Student: The target is Hcp, the type VI secretion system tube protein from Pantoea sp.: MASSLFMRVDGISGESQDADHQGWIDILYFTWGASQPGNMHTGGGGGAGKVSFKDLSVVAYIDRATPPLLKYCASGKHISKVEVVSCKAGGTQMEYCLITLEDVLMTDINFSGSQGPDGIAMRYGFQAAKINYAYWEQAANGGKGPQTSTGWNIKENREI

The starting minibinder is: SFFRRALRRWLRRLRRAFRGSPSFRMERQEDGSLLFTLDDDDLDEFIELLYEFMLALAASGSRDFPFSFRLRRPDGRIKGRLRGINRIPFDQ

Predicted structure:
């Protein structure tokens, strides 16, 4: 199966055969988000609430990265960095979105079966001290154009 | 069923592997999940046996697993949670 989504976990090798992401983990999909409690309708004089980031949830087929990820989750050891890239499909595979997590705890691992030859899908949950989101527009030549990025230090509740 | 045979085989292998471990415990919870208590010395072998069980389920083509489990260290802290999920929507 050709994939447009890949994950890299420091110190752990996956099974991706993608020319630009060999040894990464092929991803079926991911979910991520953030929320800020609203109090615009209250009469209180307090400041804005603290931003709440959802764990990064990643779904991938079971592969050789699964045992060391299970170990991180079970032991509670932190991973230095986790990266999730989204690539545009086609002949030129351009990375257009990168989510970088730093000082990462695996908070959850779930597995389920599916019909077909691929078998078990894993869901990996990650919580991080720092998050960075980068996006690139595609240039006319098909490569990376201008970058927009934002970072957040979740532990200190402030922008980087 | 294949799942139940695989589960019984896996549980038997765990009991044999950890017979001498003072920290290893396996407890069935009211919600049907299993709670495993392990120390750091037990983790590598437990993870290997778990991975082999998961590969056997994948090879069988089974899609529903009426099974889940959690891990706990001997000091009572739960550092992470492992559980079986019956399915994941692949198109969403």
């Amino acid at each position: 199966m050709a994939s447009s989504l890949f994950m890299r976990v420091d110190g752990i090798s996956g099974e991706s055969q993608d020319a630009d992401h060999q040894g990464w983990i092929d991803i079926l999909y991911f979910t991520w988000g953030a929320s800020q409690p609203g109090n615009m309708h209250t009469g209180g004089g307090g400041g804005a609430g603290k931003v709440s980031f959802k764990d990064l949830s990643v779904v991938a087929y079971i592969d050789r990265a699964t045992p060391p990820l299970l170990k991180y989750c079970a032991s509670g050891k932190h991973i230095s960095k986790v990266e999730v890239v989204s690539c545009k499909a086609g002949g030129t595979q351009m990375e257009y979105c990168l989510i970088t997590l730093e000082d990462v705890l695996m908070t959850d691992i779930n597995f389920s079966g599916s019909q077909g030859p691929d078998g078990i899908a894993m869901r990996y949950g990650f919580q991080a001290a720092k998050i960075n989101y980068a996006y690139w527009e595609q240039a006319a030549n098909g490569g990376k154009g201008p970058q927009t990025s934002t970072g957040w230090n979740i532990k200190e509740n402030r922008e980087i | 069923s294949f799942f139940r045979r695989a589960l019984r085989r896996w549980l038997r292998r765990l009991r044999r592997a950890f017979r001498g471990s003072p920290s290893f415990r396996m407890e069935r919870q009211e919600d049907g999940s299993l709670l495993f208590t392990l120390d750091d010395d037990d983790l590598d072998e437990f993870i290997e046996l778990l991975y082999e069980f998961m590969l056997a389920l994948a090879a069988s083509g089974s899609r529903d697993f009426p099974f889940s489990f959690r891990l706990r260290r001997p000091d009572g802290r739960i550092k992470g949670r492992l559980r079986g999920i019956n399915r994941i929507p692949f198109d969403q």

Tutor: All structures and binding changes here are a computational model's predictions, not measurements.

Student: What happens in the first round, with leucine in place of the binder's Arg63 and glutamine in place of Leu82? Arg63, in a loop, touches the target's Ser114; Leu82, on a strand, meets its Leu70 and Ile109.

Tutor: The pair is predicted to diminish binding, so the start remains the working design. No reliable arrangement of the complex emerges. Polar glutamine may suit that greasy patch poorly, though either replacement could be responsible.

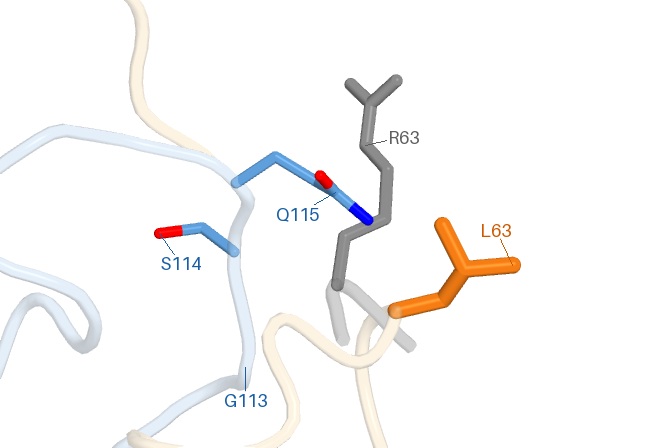
Leucine in place of Arg63 near the target's Gly113, Ser114 and Gln115, with the old side chain gray, the new orange and target residues blue. Dashes in these pictures mark polar contacts in a single prediction; the text goes by what most predictions agree on, which may be fewer bonds.

Student: And histidine in place of Leu43, with threonine in place of Ala58? From the binder's second helix, they touch the target's Ala74 and Ser75, and Ile120, respectively.

Tutor: This underperforms in silico and is dropped. The docking becomes uncertain, perhaps because both replacements bring polar groups to nonpolar contacts.

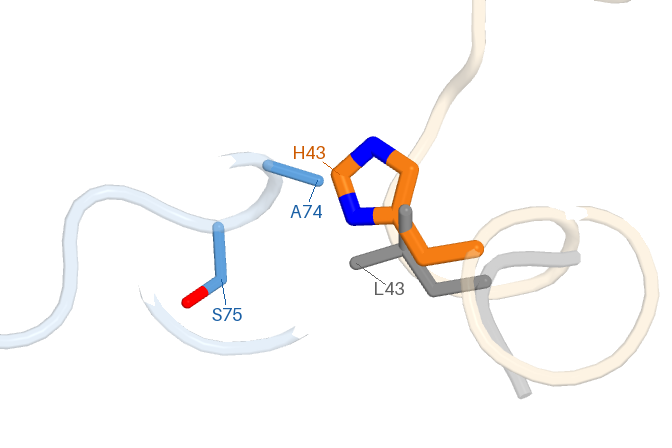
Histidine in place of Leu43, beside the target's Ala74 and Ser75.

Student: What about phenylalanine in place of that same Leu43, plus glutamate in place of Gln92, a binder loop residue without lasting target contact?

Tutor: The model finds it less likely to bind and cannot place it reliably, so neither is kept. Both rings tried at 43 may fit worse than leucine, but neither comes alone.

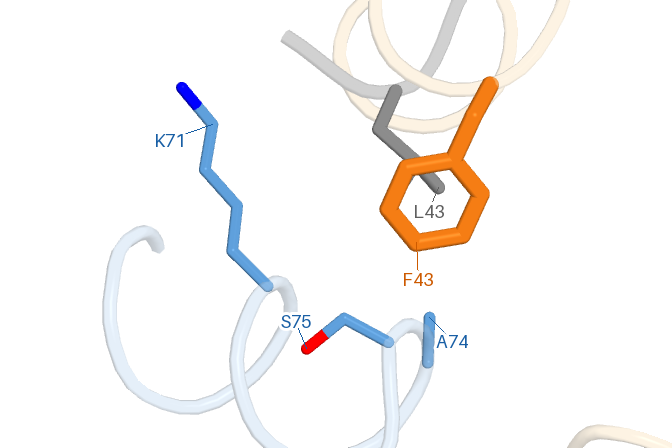
Phenylalanine in place of Leu43, near the target's Lys71, Ala74 and Ser75.

Student: Next come valine in place of Ala58, tryptophan in place of Lys79 and serine in place of Gly84. On the binder's fourth strand, Lys79 touches the target's Ser75 and Gly76, and Gly84 grazes its Phe111.

Tutor: The set is predicted to be neutral and is not adopted. Val58 still meets the target's Ile120, Trp79 lies on its Ala74 and Ser75, and Ser84 reaches Phe111. Other binder residues lose contact with Ala74 and Ser75, possibly cancelling any gain.

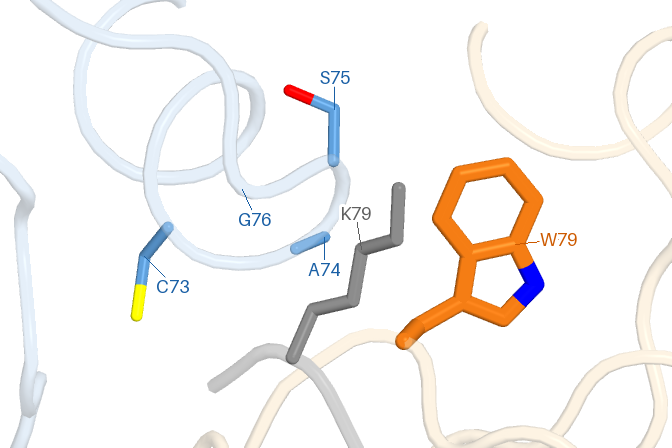
Tryptophan in place of Lys79, beside the target's Cys73 through Gly76.

Student: Suppose the binder has histidine in place of Ala58, aspartate in place of Phe69 and tyrosine in place of Asn86? Phe69, on the third strand, rests on the target's Phe111; Asn86, in a loop, has no stable partner.

Tutor: That is predicted to be strongly deleterious and is discarded. No convincing complex forms. Burying a charge where an aromatic ring sat is a plausible cause, and histidine may also crowd the target's Ile120.

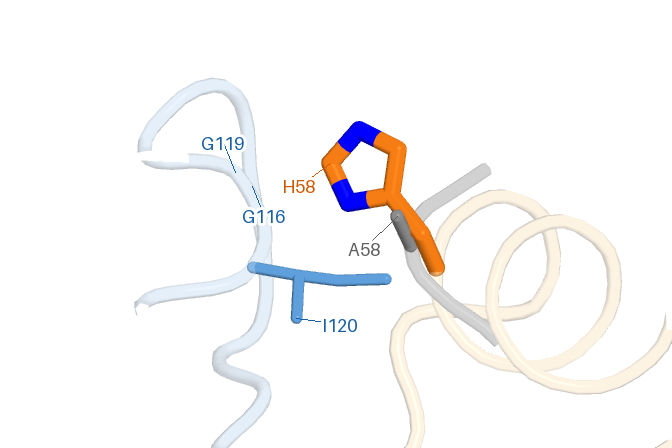
Histidine in place of Ala58, near the target's Gly116, Gly119 and Ile120.

Student: How about aspartate in place of Leu50, leucine in place of Arg63 and tyrosine in place of Lys79? The binder's helical Leu50 leans on the target's Leu70.

Tutor: By the model, this is far less likely to bind, so the working design stands. Its placement is unresolved. I suspect the charge facing the target's Leu70, although Leu63 also appears in an earlier losing round.

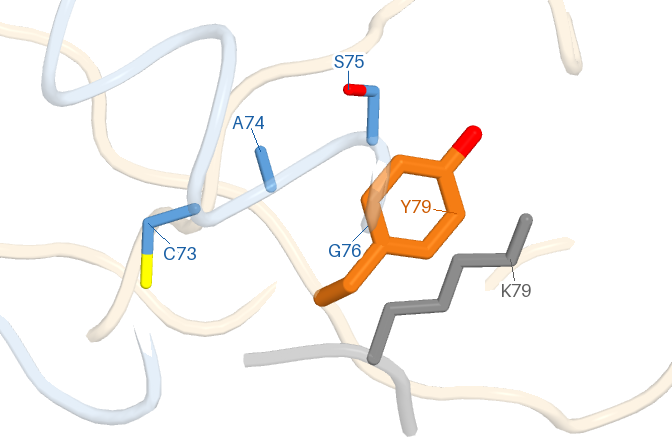
Tyrosine in place of Lys79, overlaid on the earlier complex beside the target's Cys73 through Gly76.

Student: Now take serine in place of Lys79, serine in place of Gly80 and isoleucine in place of Leu82, all on the binder's fourth strand. Gly80 only brushes the target's Cys73 and Thr107.

Tutor: Together they are predicted to boost binding, and this becomes the working design. Ser79 touches the target's Ala74, Ser80 hydrogen-bonds to the backbone of its Met106 and Thr107, and Ile82 meets Leu70, Cys73 and Ala74. The added bonds and a branched, strand-friendly side chain may seat the strand better, but the credit cannot be divided.

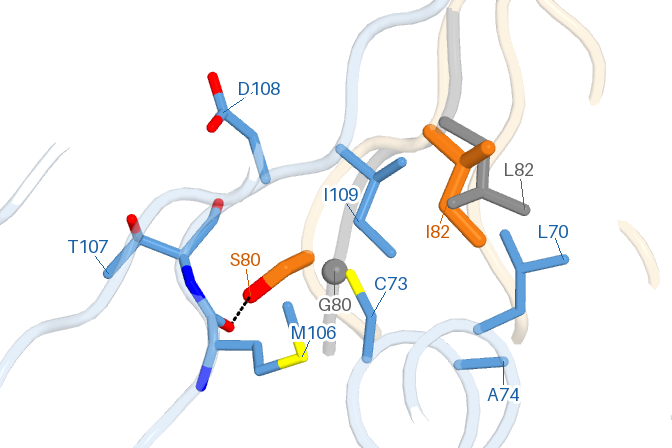
Isoleucine in place of Leu82 and serine in place of Gly80, among the target's Leu70, Cys73, Ala74 and Met106 through Ile109.

Student: What of phenylalanine in place of Tyr51, with glutamine in place of Arg72? The binder's helical Tyr51 lies against the target's Ile62, Thr66 and Pro67; Arg72, on a strand, makes no persistent contact.

Tutor: The combination is predicted to be harmful and is set aside. Phe51 keeps those partners and Gln72 finds none. A few contacts around the target's Lys71, Ala74 and Ser75 disappear, but the cause is unclear.

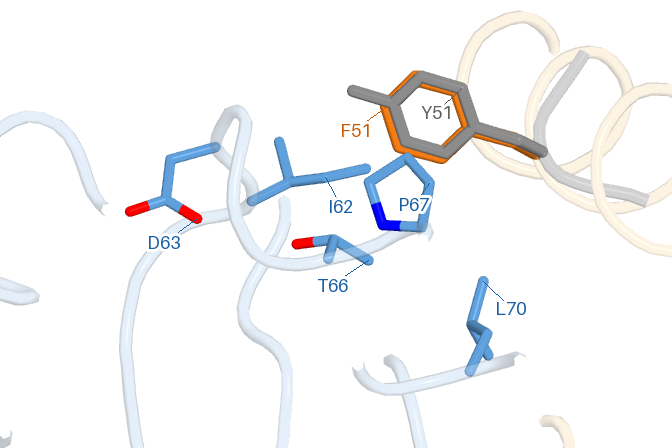
Phenylalanine in place of Tyr51, with the target's Ile62, Asp63, Thr66, Pro67 and Leu70.

Student: And phenylalanine in place of Tyr51 together with phenylalanine in place of Trp10, which sits in the binder's first helix without regularly touching the target?

Tutor: This pairing outperforms the working design in silico and takes over. Phe51 again keeps its partners and Phe10 has none, while the binder's Phe67 regains the target's Phe111. Since Phe51 occurs in both rounds, the companion replacement probably makes the difference, perhaps through the binder's own fold.

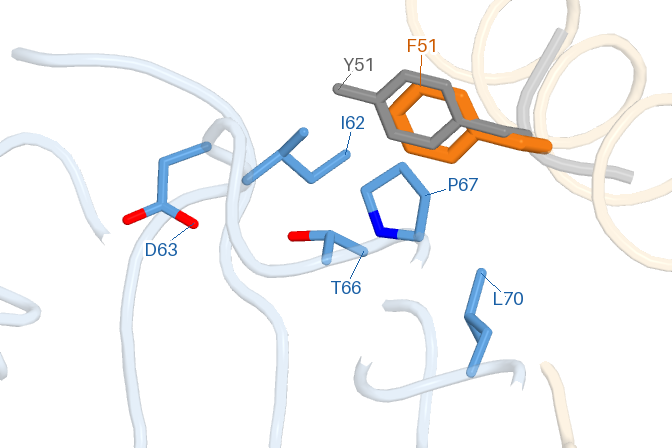
Phenylalanine in place of Tyr51, near the target's Ile62, Asp63, Thr66, Pro67 and Leu70.

Student: Then valine in place of Ile47 and phenylalanine in place of Leu71? The binder's helical Ile47 touches the target's Pro67, Leu70 and Lys71, and its strand residue Leu71 touches the target's Ala74.

Tutor: They are predicted to be beneficial, and both join the working design. Each keeps its contacts, while the binder's Phe51 and Ile82 gain the target's Leu70 and Ile109, respectively. Shrinking one nonpolar side chain and enlarging another may let helix and strand settle more snugly.

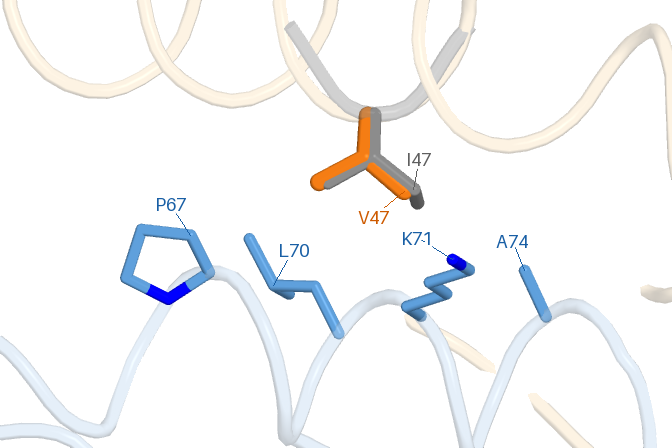
Valine in place of Ile47, facing the target's Pro67, Leu70, Lys71 and Ala74.

Student: What follows from tryptophan in place of Phe67 and alanine in place of Arg81? Both are on binder strands: Phe67 contacts the target's Phe111, and Arg81 pairs its backbone with the target's Thr107 and Ile109.

Tutor: Predicted binding is about unchanged, and neither is retained. Trp67 only skims the target's Phe111. Ala81 preserves the backbone hydrogen bonds, which need no particular side chain.

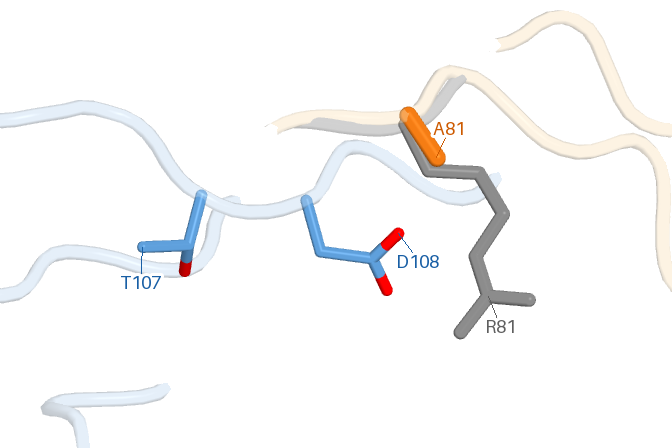
Alanine in place of Arg81, beside the target's Thr107 and Asp108.

Student: And alanine in place of Ile85 with serine in place of Asn86, in the binder's closing loop? Ile85 touches the target's Asn110 and bonds backbone to backbone with Phe111; Asn86 grazes the target's Ser112 and Ser114.

Tutor: These are predicted to be harmless but bring no gain, so they are left out. Ser86 still brushes the target's Ser112, and Ala85 keeps the backbone bond. That bond may matter more than the packing lost here and at the binder's Ile88.

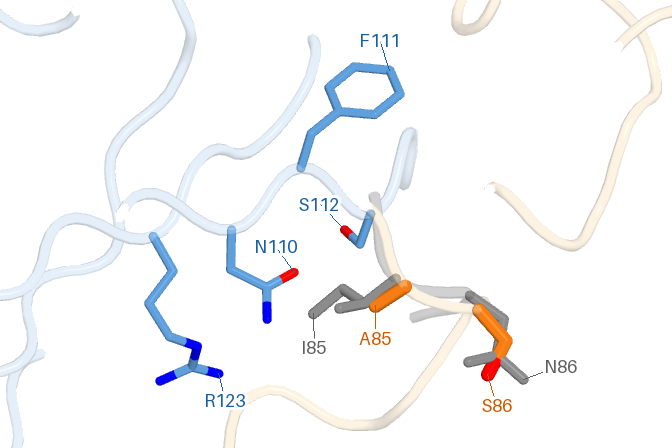
Alanine in place of Ile85 and serine in place of Asn86, near the target's Asn110, Phe111, Ser112 and Arg123.

Student: Consider threonine in place of Ser79 and serine in place of Arg83. The binder's Ser79 lightly contacts the target's Leu105 and Thr107; Arg83 forms a salt bridge with its Asp108 and backbone bonds with Ile109 and Phe111.

Tutor: The model rates this neutral, leaving the working design as it is. Thr79 stays peripheral. Ser83 loses the salt bridge but keeps the backbone bonds and hydrogen-bonds to the target's Asn110, which may compensate.

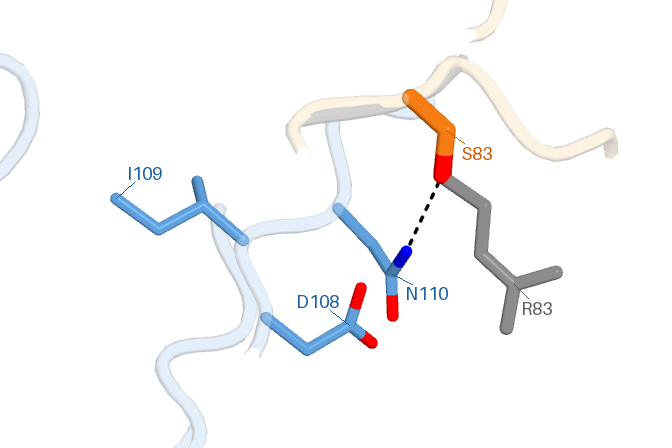
Serine in place of Arg83, by the target's Asp108, Ile109 and Asn110.

Student: What about leucine in place of Phe46 and arginine in place of Met54, on the binder's second helix? Phe46 just reaches the target's Ala74, while Met54 nestles against its Leu70, Phe111 and Met122.

Tutor: They are predicted to diminish binding sharply and are not kept. The model finds no dependable fit, most likely because arginine drives a charge into a hydrophobic cluster, though Leu46 may contribute.

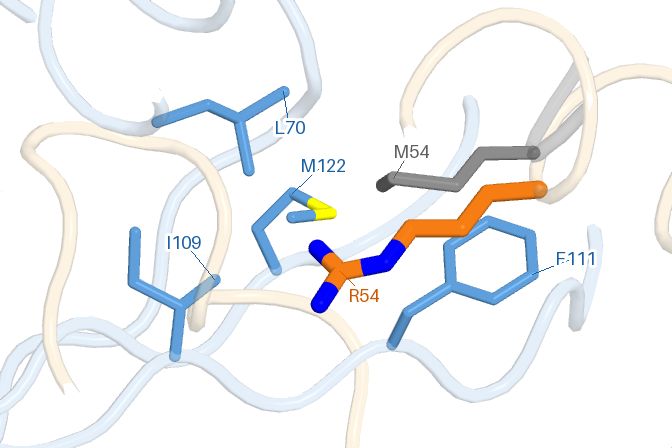
Arginine in place of Met54, overlaid on the earlier complex among the target's Leu70, Ile109, Phe111 and Met122.

Student: And leucine in place of Asp44 with methionine in place of Phe71? The binder's helical Asp44 forms a salt bridge with the target's Lys71, and Phe71 rests on the target's Ala74.

Tutor: This underperforms heavily in silico and is dropped. Met71 still touches the target's Ala74, but Leu44 has no lasting partner. The lost charge pair is the likelier cause, though it is not isolated.

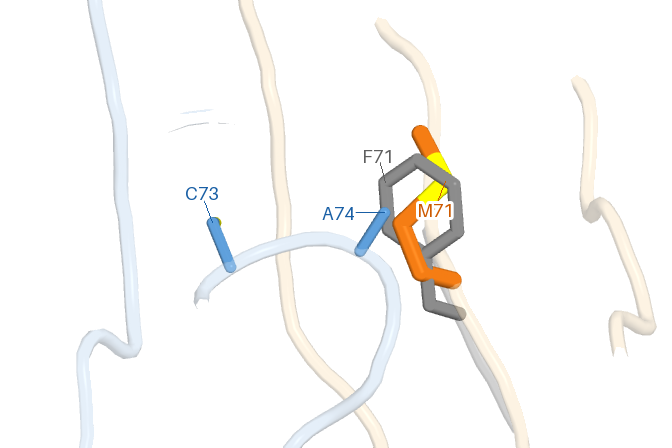
Methionine in place of Phe71, next to the target's Cys73 and Ala74.

Student: Which design comes out best?

Tutor: The one from round ten, carrying Phe10, Val47, Phe51, Phe71, Ser79, Ser80 and Ile82. It far outperforms the start in silico, with a confidently predicted interface: SFFRRALRRFLRRLRRAFRGSPSFRMERQEDGSLLFTLDDDDLDEFVELLFEFMLALAASGSRDFPFSFRFRRPDGRISSRIRGINRIPFDQ

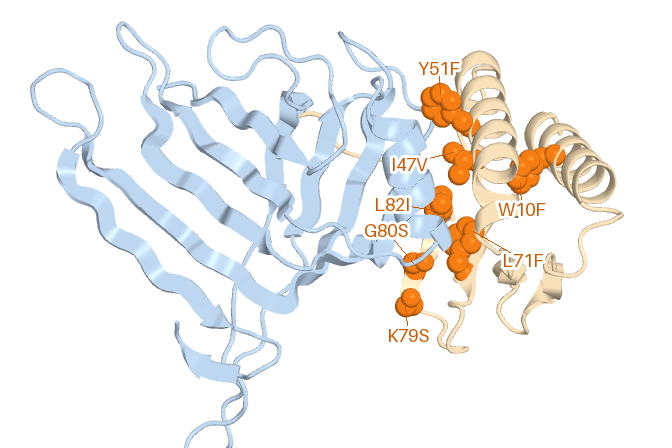
The final complex, target pale blue and binder pale orange, with side chains that differ from the start as orange spheres.

Student: So what does this target want from a binder?

Tutor: The predictions favor a nonpolar helical face, with binder positions 43, 47, 50, 51, 54 and 58 covering the target's Pro67, Leu70, Ala74, Phe111 and Met122, and an acidic residue at 44 facing its Lys71. Alongside, they favor a strand and loop pairing with the target's backbone from Thr107 to Phe111. There, binder positions 81, 83 and 85 tolerate small side chains, while the best design has serine at 80, isoleucine at 82, and Ile88 and Phe90 extending the packing.

Because replacements come in groups, the cautions are inferences: avoid charges at binder positions 50, 54 and 69, rings at 43, polar residues at 58 and 82, and losing the acid at 44.